Shaping a minibinder against PRL2-8

How does a small helical protein hold on to a surface that is both charged and greasy? The site on PRL2-8 mixes many arginines with aromatic rings, valines and prolines, much of it in loops. A binder has to cover nonpolar patches while giving partners to the polar groups it shields from water.

The target sequence: MSTLPVFRWHLAPDGYATRRQLRARDLRPGGQDVAAQLERPRRRGRPPLVAYLYRVDLAKPVRPMTAGRWRAHAAMMRARRTCPECHRDAGYVIPPTLGTCVTCAYPEEQRAA

The starting binder, 73 residues long: SLQEALNIIEDFAGDNPKLSKLFDTLKNMLDNAGKLSKLQIKYLLEAWRQDFRKNGMDVDDEFDYIMRYYGVQ

Modelled complex:
Amino acid sequence: MSTLPVFRWHLAPDGYATRRQLRARDLRPGGQDVAAQLERPRRRGRPPLVAYLYRVDLAKPVRPMTAGRWRAHAAMMRARRTCPECHRDAGYVIPPTLGTCVTCAYPEEQRAA
Amino acid sequence: SLQEALNIIEDFAGDNPKLSKLFDTLKNMLDNAGKLSKLQIKYLLEAWRQDFRKNGMDVDDEFDYIMRYYGVQ
């Protein structure tokens, strides 16, 4: 009973959707259990990518974002774009692996223009 | 296509909150890529690829396509 159907990425039947596909229709999974899996193979010796599918007929509408949520989201995004080294808004979220904006991480290459 | 590569990354980031947030930041950067130099795009894509790898997600093929799309590979 715990075994889920598995489909390849292009082959899921109608009525199943990923979280992305639901969001495109203004839907969310809505607390339902995972209904199926998608797999996408990788090169030899690597495990496949796995994603989850949900039933469209059990999906629920996305909730509207309140003004307070918009303000909190905007503040969070501004903080994530702010370089901890130079303290400027980089215009993109600082990737965790890089840790700073590109200008701070690679100053000589940025100035070689 | 670029959109297909992004759809793959988004779908297989799936329900992992850390990977989903990482994908959202990648998508936001690419939506604004016209404001960035090719060199900036190259370094940012390399950093995000490593962030996905660090979280156990093998999307190197998708990143190779994206980098070719922006002419940085």

All structures here are computed, so every effect on binding is a prediction and none is a measurement. Each variant makes swaps in the binder and is compared with the working design, the best sequence so far.

If we make D15M/Y43R, do we lose predicted affinity? No, we gain it, and both swaps enter the working design. In the loop after helix 1, Met15 gives up aspartate's bonds to target Arg19 and Tyr54 and lies against strand residues Val50, Ala51 and Tyr52. On helix 3, binder Arg43 turns a hydrogen bond with target Glu109 into a salt bridge. Either change could supply the gain.

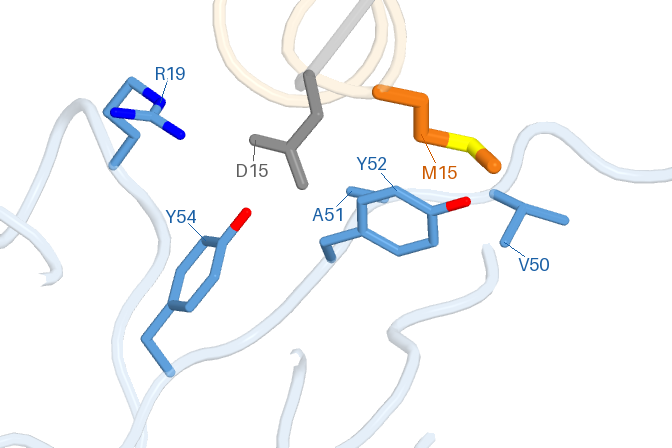
D15M near target Arg19, Val50, Ala51, Tyr52 and Tyr54, with the old side chain gray, the new one orange and the target blue. These views use one predicted model apiece and draw its polar contacts as dashes; a bond that most other predictions lack is treated as absent in the text.

Is the Q50K/K54R variant predicted to bind the target more strongly? No, it appears comparable, so we keep neither swap. Both helix 3 positions still touch target Thr97, although Arg54 lacks the lysine's hydrogen bond. A neutral threonine presumably offers little to an added positive charge.

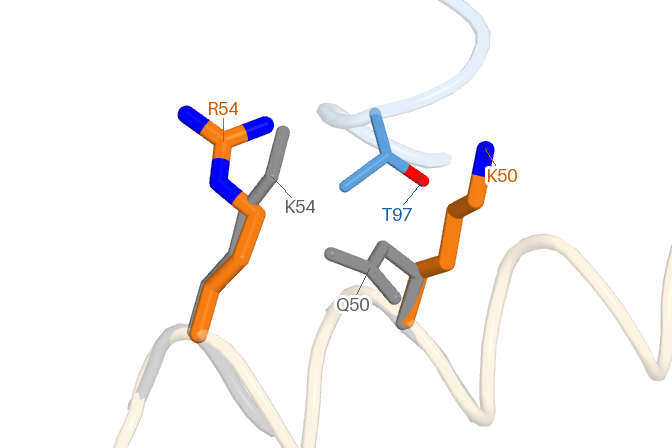
Q50K/K54R beside target Thr97.

Is modelled binding better after N7W/M15Y, or not? Not better; unchanged. Trp7 on helix 1 rests on target Arg20 as the asparagine does, while binder Tyr15 keeps target Tyr52 but leaves Val50 and Ala51. The larger rings find no new partners.

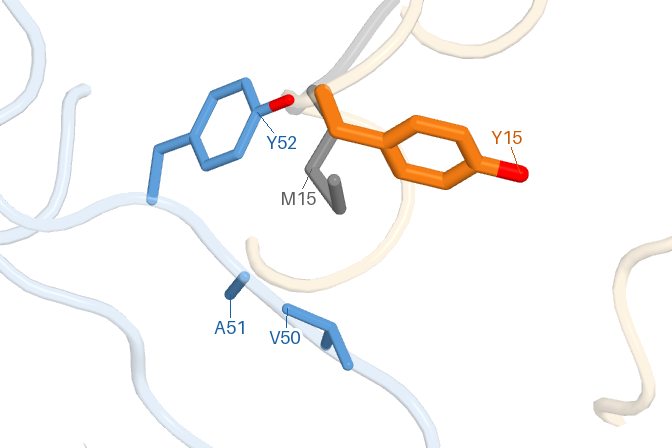
M15Y beside target Val50, Ala51 and Tyr52.

If we make Q40I/D51V, do we lose affinity? Yes, predicted affinity falls. On helix 3, Ile40 reaches target Tyr92 but forfeits a hydrogen bond to Gln110. Binder Val51 still touches target Pro96 and Thr97, but cannot accept hydrogen bonds from the threonine's backbone and hydroxyl as aspartate does. The lost polar bonds are a likely cost, though neither swap is tested alone.

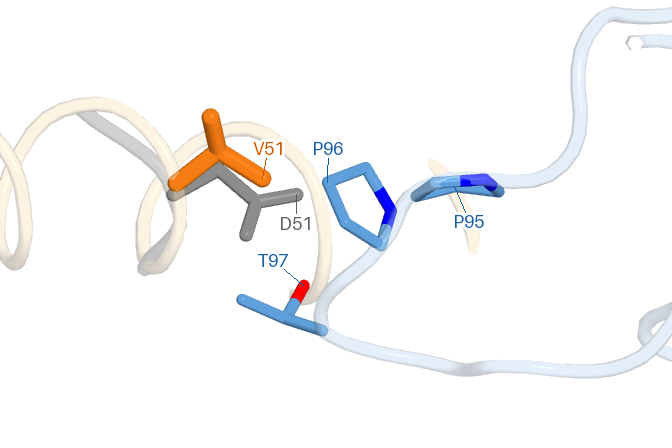
D51V beside target Pro95, Pro96 and Thr97.

Is the R43A/E62T variant predicted to bind more strongly? No, it appears to bind far more weakly. Binder Ala43 loses the salt bridge to target Glu109 and the contact with Val102. On helix 4, Thr62 loses the bridge to target Arg40, which binder Asp61 takes over while releasing the target's own Arg43. Disrupting charge pairs in two regions at once may explain the drop.

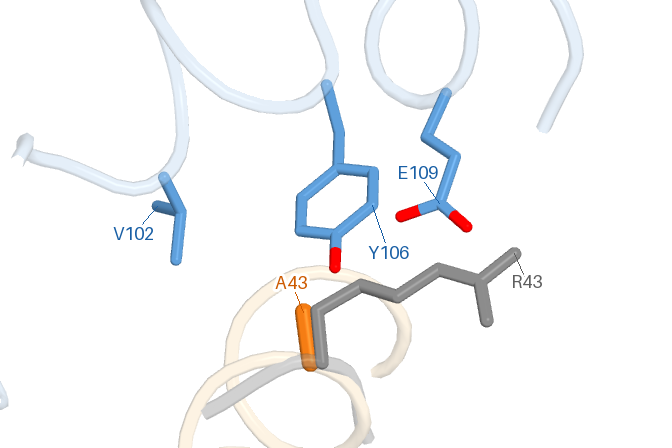
R43A with target Val102, Tyr106 and Glu109.

Is predicted binding better after G14S/T25G, or not? Better, yes, and both swaps join the working design. Position 14, ending helix 1, has no lasting target contact either way, and Gly25 on helix 2 mostly gives up target Val93. Elsewhere, the backbone of binder Lys21 gains a hydrogen bond to target Arg80, and binder Asp11 meets target Trp9. Removing the threonine side chain may let helix 2 settle closer, but the swapped residues' own contacts don't explain the gain.

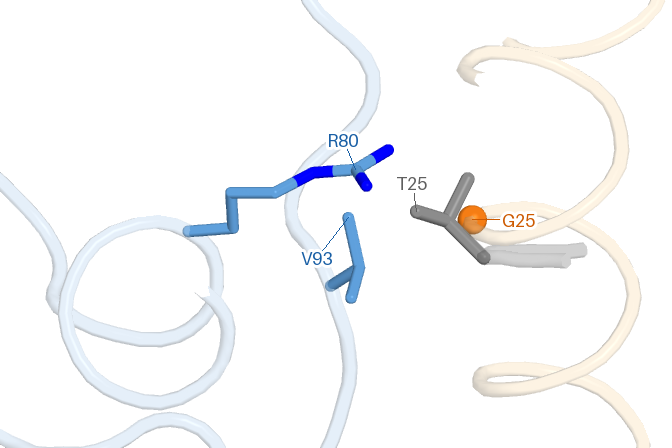
T25G near target Arg80 and Val93.

If we make E10L/E62Q, do we lose affinity? Yes, it falls in the model. Leu10 on helix 1 still touches target Arg20 but cannot pair with Arg23, and neutral binder Gln62 loses salt bridges to target Arg40 and Arg42. Binder Asp58 picks up the latter, yet removing two acids probably suits this basic surface poorly.

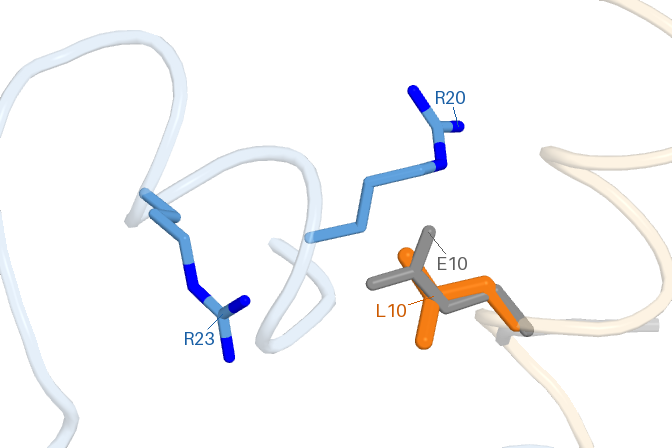
E10L with target Arg20 and Arg23.

Is the E4M/R43A variant predicted to bind more strongly? No, it appears comparable. Met4 on helix 1 drops a hydrogen bond to target His10, and binder Ala43 again lets go of target Glu109 and Val102. The arginine is thus dispensable here, suggesting that the earlier large loss depends on E62T or on the surrounding sequence.

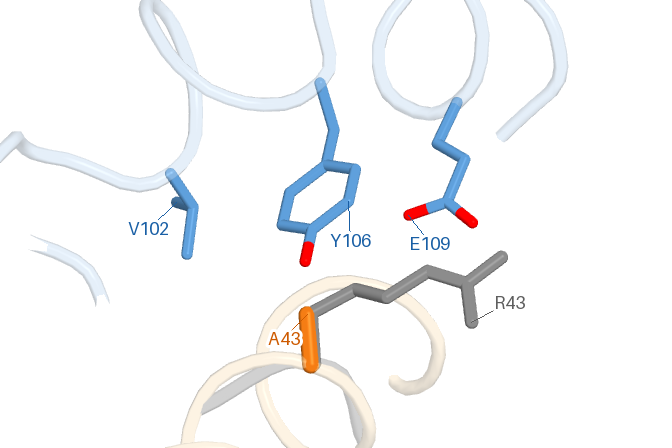
R43A beside target Val102, Tyr106 and Glu109.

Is computed binding better after D11M/N28Y, or not? It's worse. On helix 1, Asp11 forms a hydrogen bond with target Thr18 and a salt bridge with Arg20; methionine makes neither and turns to target Leu38. On helix 2, Tyr28 adds packing and trades a hydrogen bond to the backbone of target Val93 for one to Arg81. The new contacts seem not to repay the lost ones, and either swap could be responsible.

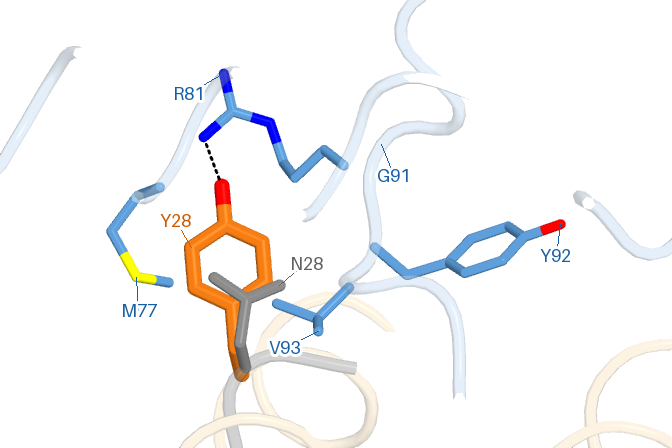
N28Y among target Met77, Arg81, Tyr92 and Val93.

If we make W48F/V59A, do we lose affinity? No, predicted affinity is kept. Trp48 on helix 3 spans the target loop from Val93 to Pro96, whereas phenylalanine covers only Pro95. Binder loop position 59 only grazes the target either way, and binder Met57 gains target Leu49. A smaller ring appears sufficient, but without a gain the working design stands.

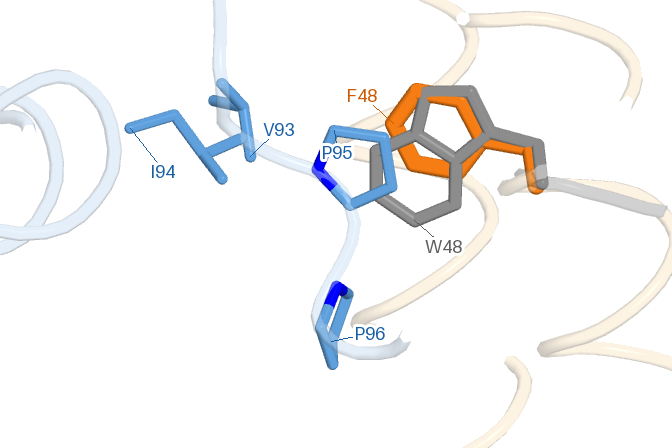
W48F against target Val93, Ile94, Pro95 and Pro96.

Is the Q40N/E62V variant predicted to bind more strongly? No, it looks about the same. The binder's shorter Asn40 keeps target Val102 but misses Gln110, and binder Val62 cannot pair with target Arg40 or Arg42. Binder Asp61 and Asp58 form bridges to those arginines, so neighboring acids may cover for the missing glutamate.

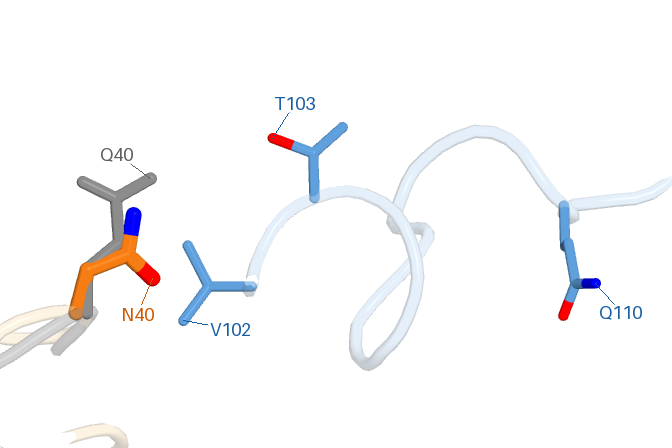
Q40N near target Val102, Thr103 and Gln110.

Is predicted binding better after M29E/V59M, or not? Not better; unchanged. Glu29 on helix 2 abandons methionine's contact with target Tyr92, while the binder's longer Met59 reaches target Leu49. One nonpolar contact may offset the other, or both may matter little.

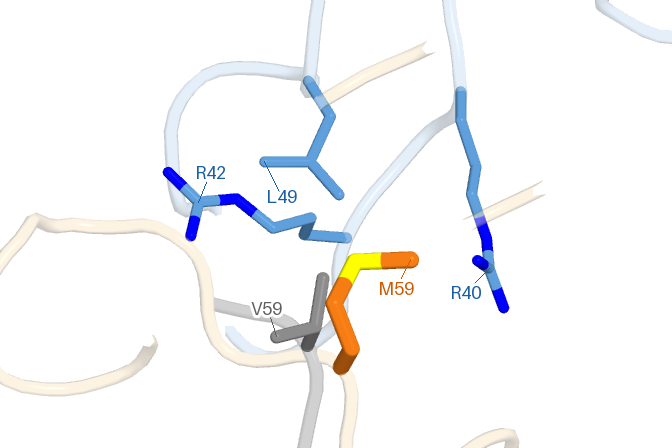
V59M near target Arg40, Arg42 and Leu49.

If we make N7S/K21Q, do we lose affinity? No, the model keeps it. Binder Ser7 still touches target Arg20. Gln21 on helix 2 removes a positive charge close to target Arg80, with no evident benefit, and retains the hydrogen bond to it. That bond uses the binder's backbone, so it can survive a side-chain swap.

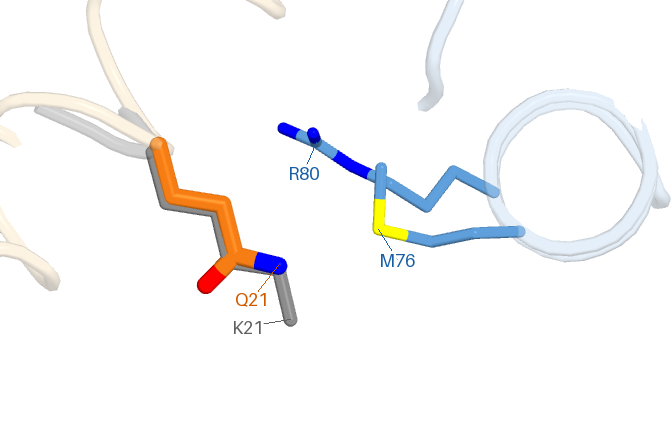
K21Q beside target Met76 and Arg80.

Is the D11H/M15V variant predicted to bind more strongly? No, it appears comparable. Binder His11 loses the salt bridge to target Arg20, which binder Glu10 takes up, and binder Val15 stays on target Tyr52. Unlike methionine at position 11, histidine preserves the hydrogen bond to target Thr18 and the contact with Trp9, which may be why it is tolerated.

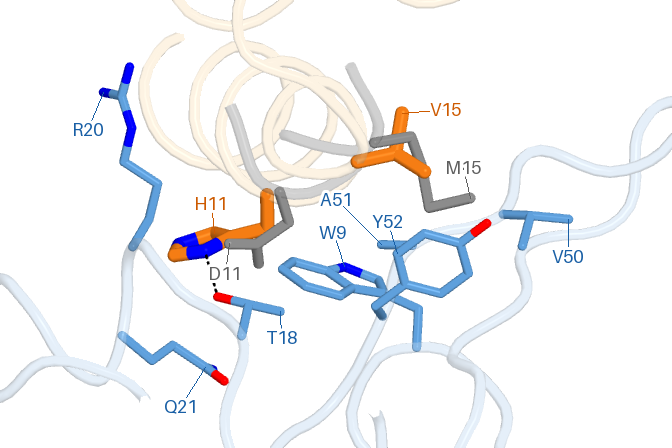
D11H/M15V with target Trp9, Thr18, Arg20, Ala51 and Tyr52.

Is modelled binding better after N7E/R43Y, or not? It is essentially unchanged. Binder Glu7 gains a salt bridge to target Arg20, while binder Tyr43 loses the one to target Glu109 but still lies against Val102, Tyr106 and Glu109. The two effects may cancel.

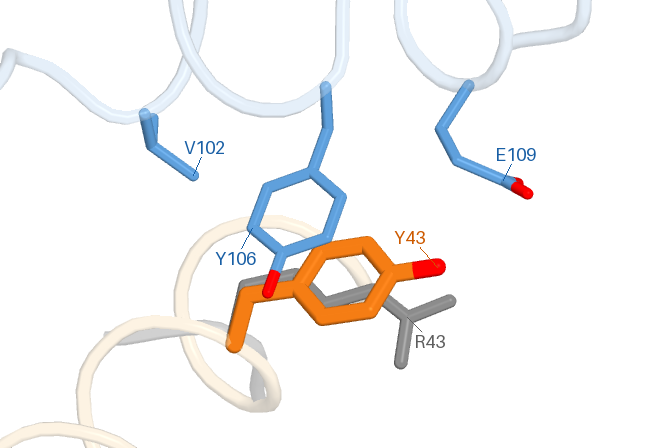
R43Y with target Val102, Tyr106 and Glu109.

If we make I8L/L44A, do we lose affinity? No, it is predicted to hold. Leu8 on helix 1 keeps isoleucine's contacts with target Trp9 and Arg40. Ala44 on helix 3 largely withdraws from target Tyr92, Pro95 and Val102. New contacts, from binder Lys35 to target Gly91 and binder Gln40 to target Thr103, may compensate.

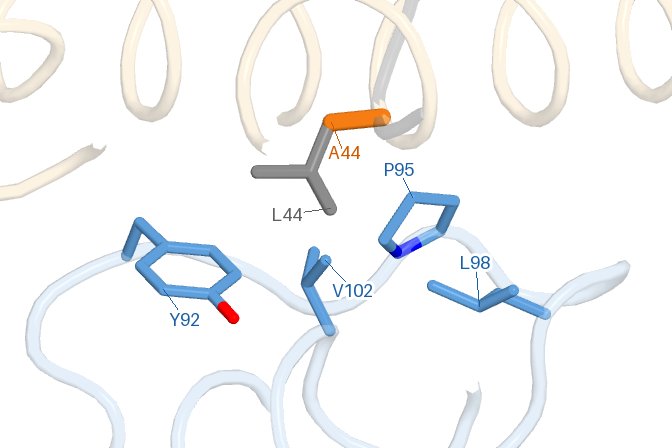
L44A facing target Tyr92, Pro95, Leu98 and Val102.

Is the L44A/D58N variant predicted to bind more strongly? No, it appears comparable. Binder Ala44 sheds the same packing as before. In the loop before helix 4, Asn58 retains the backbone hydrogen bond to target Arg42 and replaces a salt bridge to Arg46 with a hydrogen bond. A neutral polar group seems adequate here.

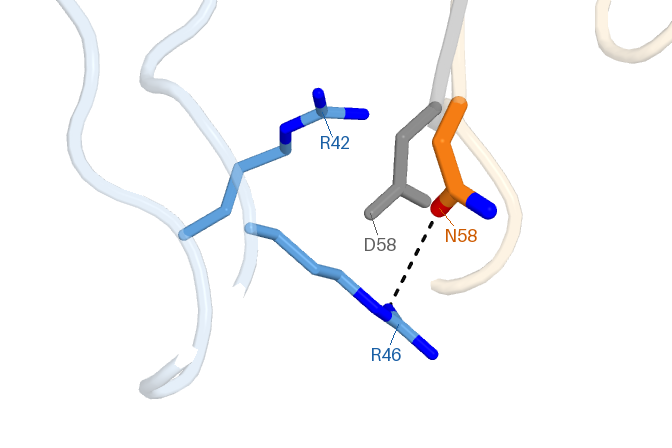
D58N with target Arg42 and Arg46.

Is predicted binding better after F12G/M15D, or not? Better, yes, and we keep both swaps. Gly12 on helix 1 gives up phenylalanine's broad contact with target Trp9, Leu38 to Arg40 and Leu49 to Ala51. Binder Asp15 regains its salt bridge to target Arg19 and hydrogen bond to Tyr54. Binder Ser14 now touches target Arg19, and binder Met57 and Val59 meet target Leu49. Removing the ring may let these neighbors fit more closely, though the credit cannot be divided between the swaps.

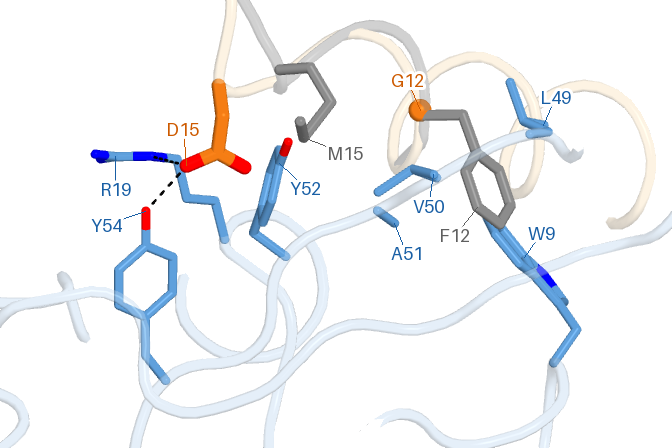
F12G/M15D with target Trp9, Arg19, Leu49, Tyr52 and Tyr54.

That variant is the best overall. It carries F12G/G14S/T25G/Y43R, with position 15 back at aspartate, and is predicted to bind far better than the start, through a confidently modelled interface.

Its sequence: SLQEALNIIEDGASDNPKLSKLFDGLKNMLDNAGKLSKLQIKRLLEAWRQDFRKNGMDVDDEFDYIMRYYGVQ

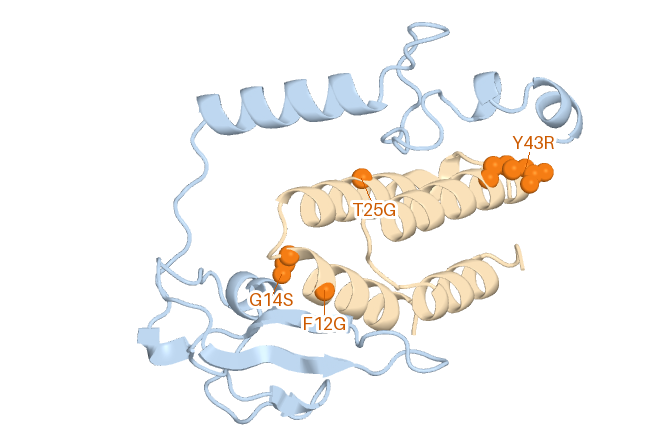
The final complex, with the target pale blue, the binder pale orange and side chains that differ from the start as orange spheres.

What, then, does PRL2-8 want from a binder? The predictions favor acidic and hydrogen-bonding groups facing its arginines and hydroxyls. Binder Glu10, Asp11 and Asp15 serve target Arg23, Arg20, Thr18, Arg19 and Tyr54, binder Asp51 holds target Thr97, and the binder's acids from Asp58 to Glu62 share the target's arginines from Arg40 to Arg46. Binder Asn28 supplies an amide for the backbone of target Val93.

Along helix 3, the predictions favor an aromatic ring at 48 over target Pro95 and arginine at 43 beside target Glu109, although tyrosine or alanine at 43 is tolerated in some combinations. Bulk is no guarantee of benefit: the favored design has glycines at 12 and 25 with serine at 14, and position 44 accepts alanine.

The main thing to avoid is stripping away several polar contacts together. Every variant predicted to bind more weakly replaces an acid at binder position 11, 51 or 62 while also disturbing another polar contact. Some such pairs are tolerated, but the predictions favor keeping those side chains able to bond to the target.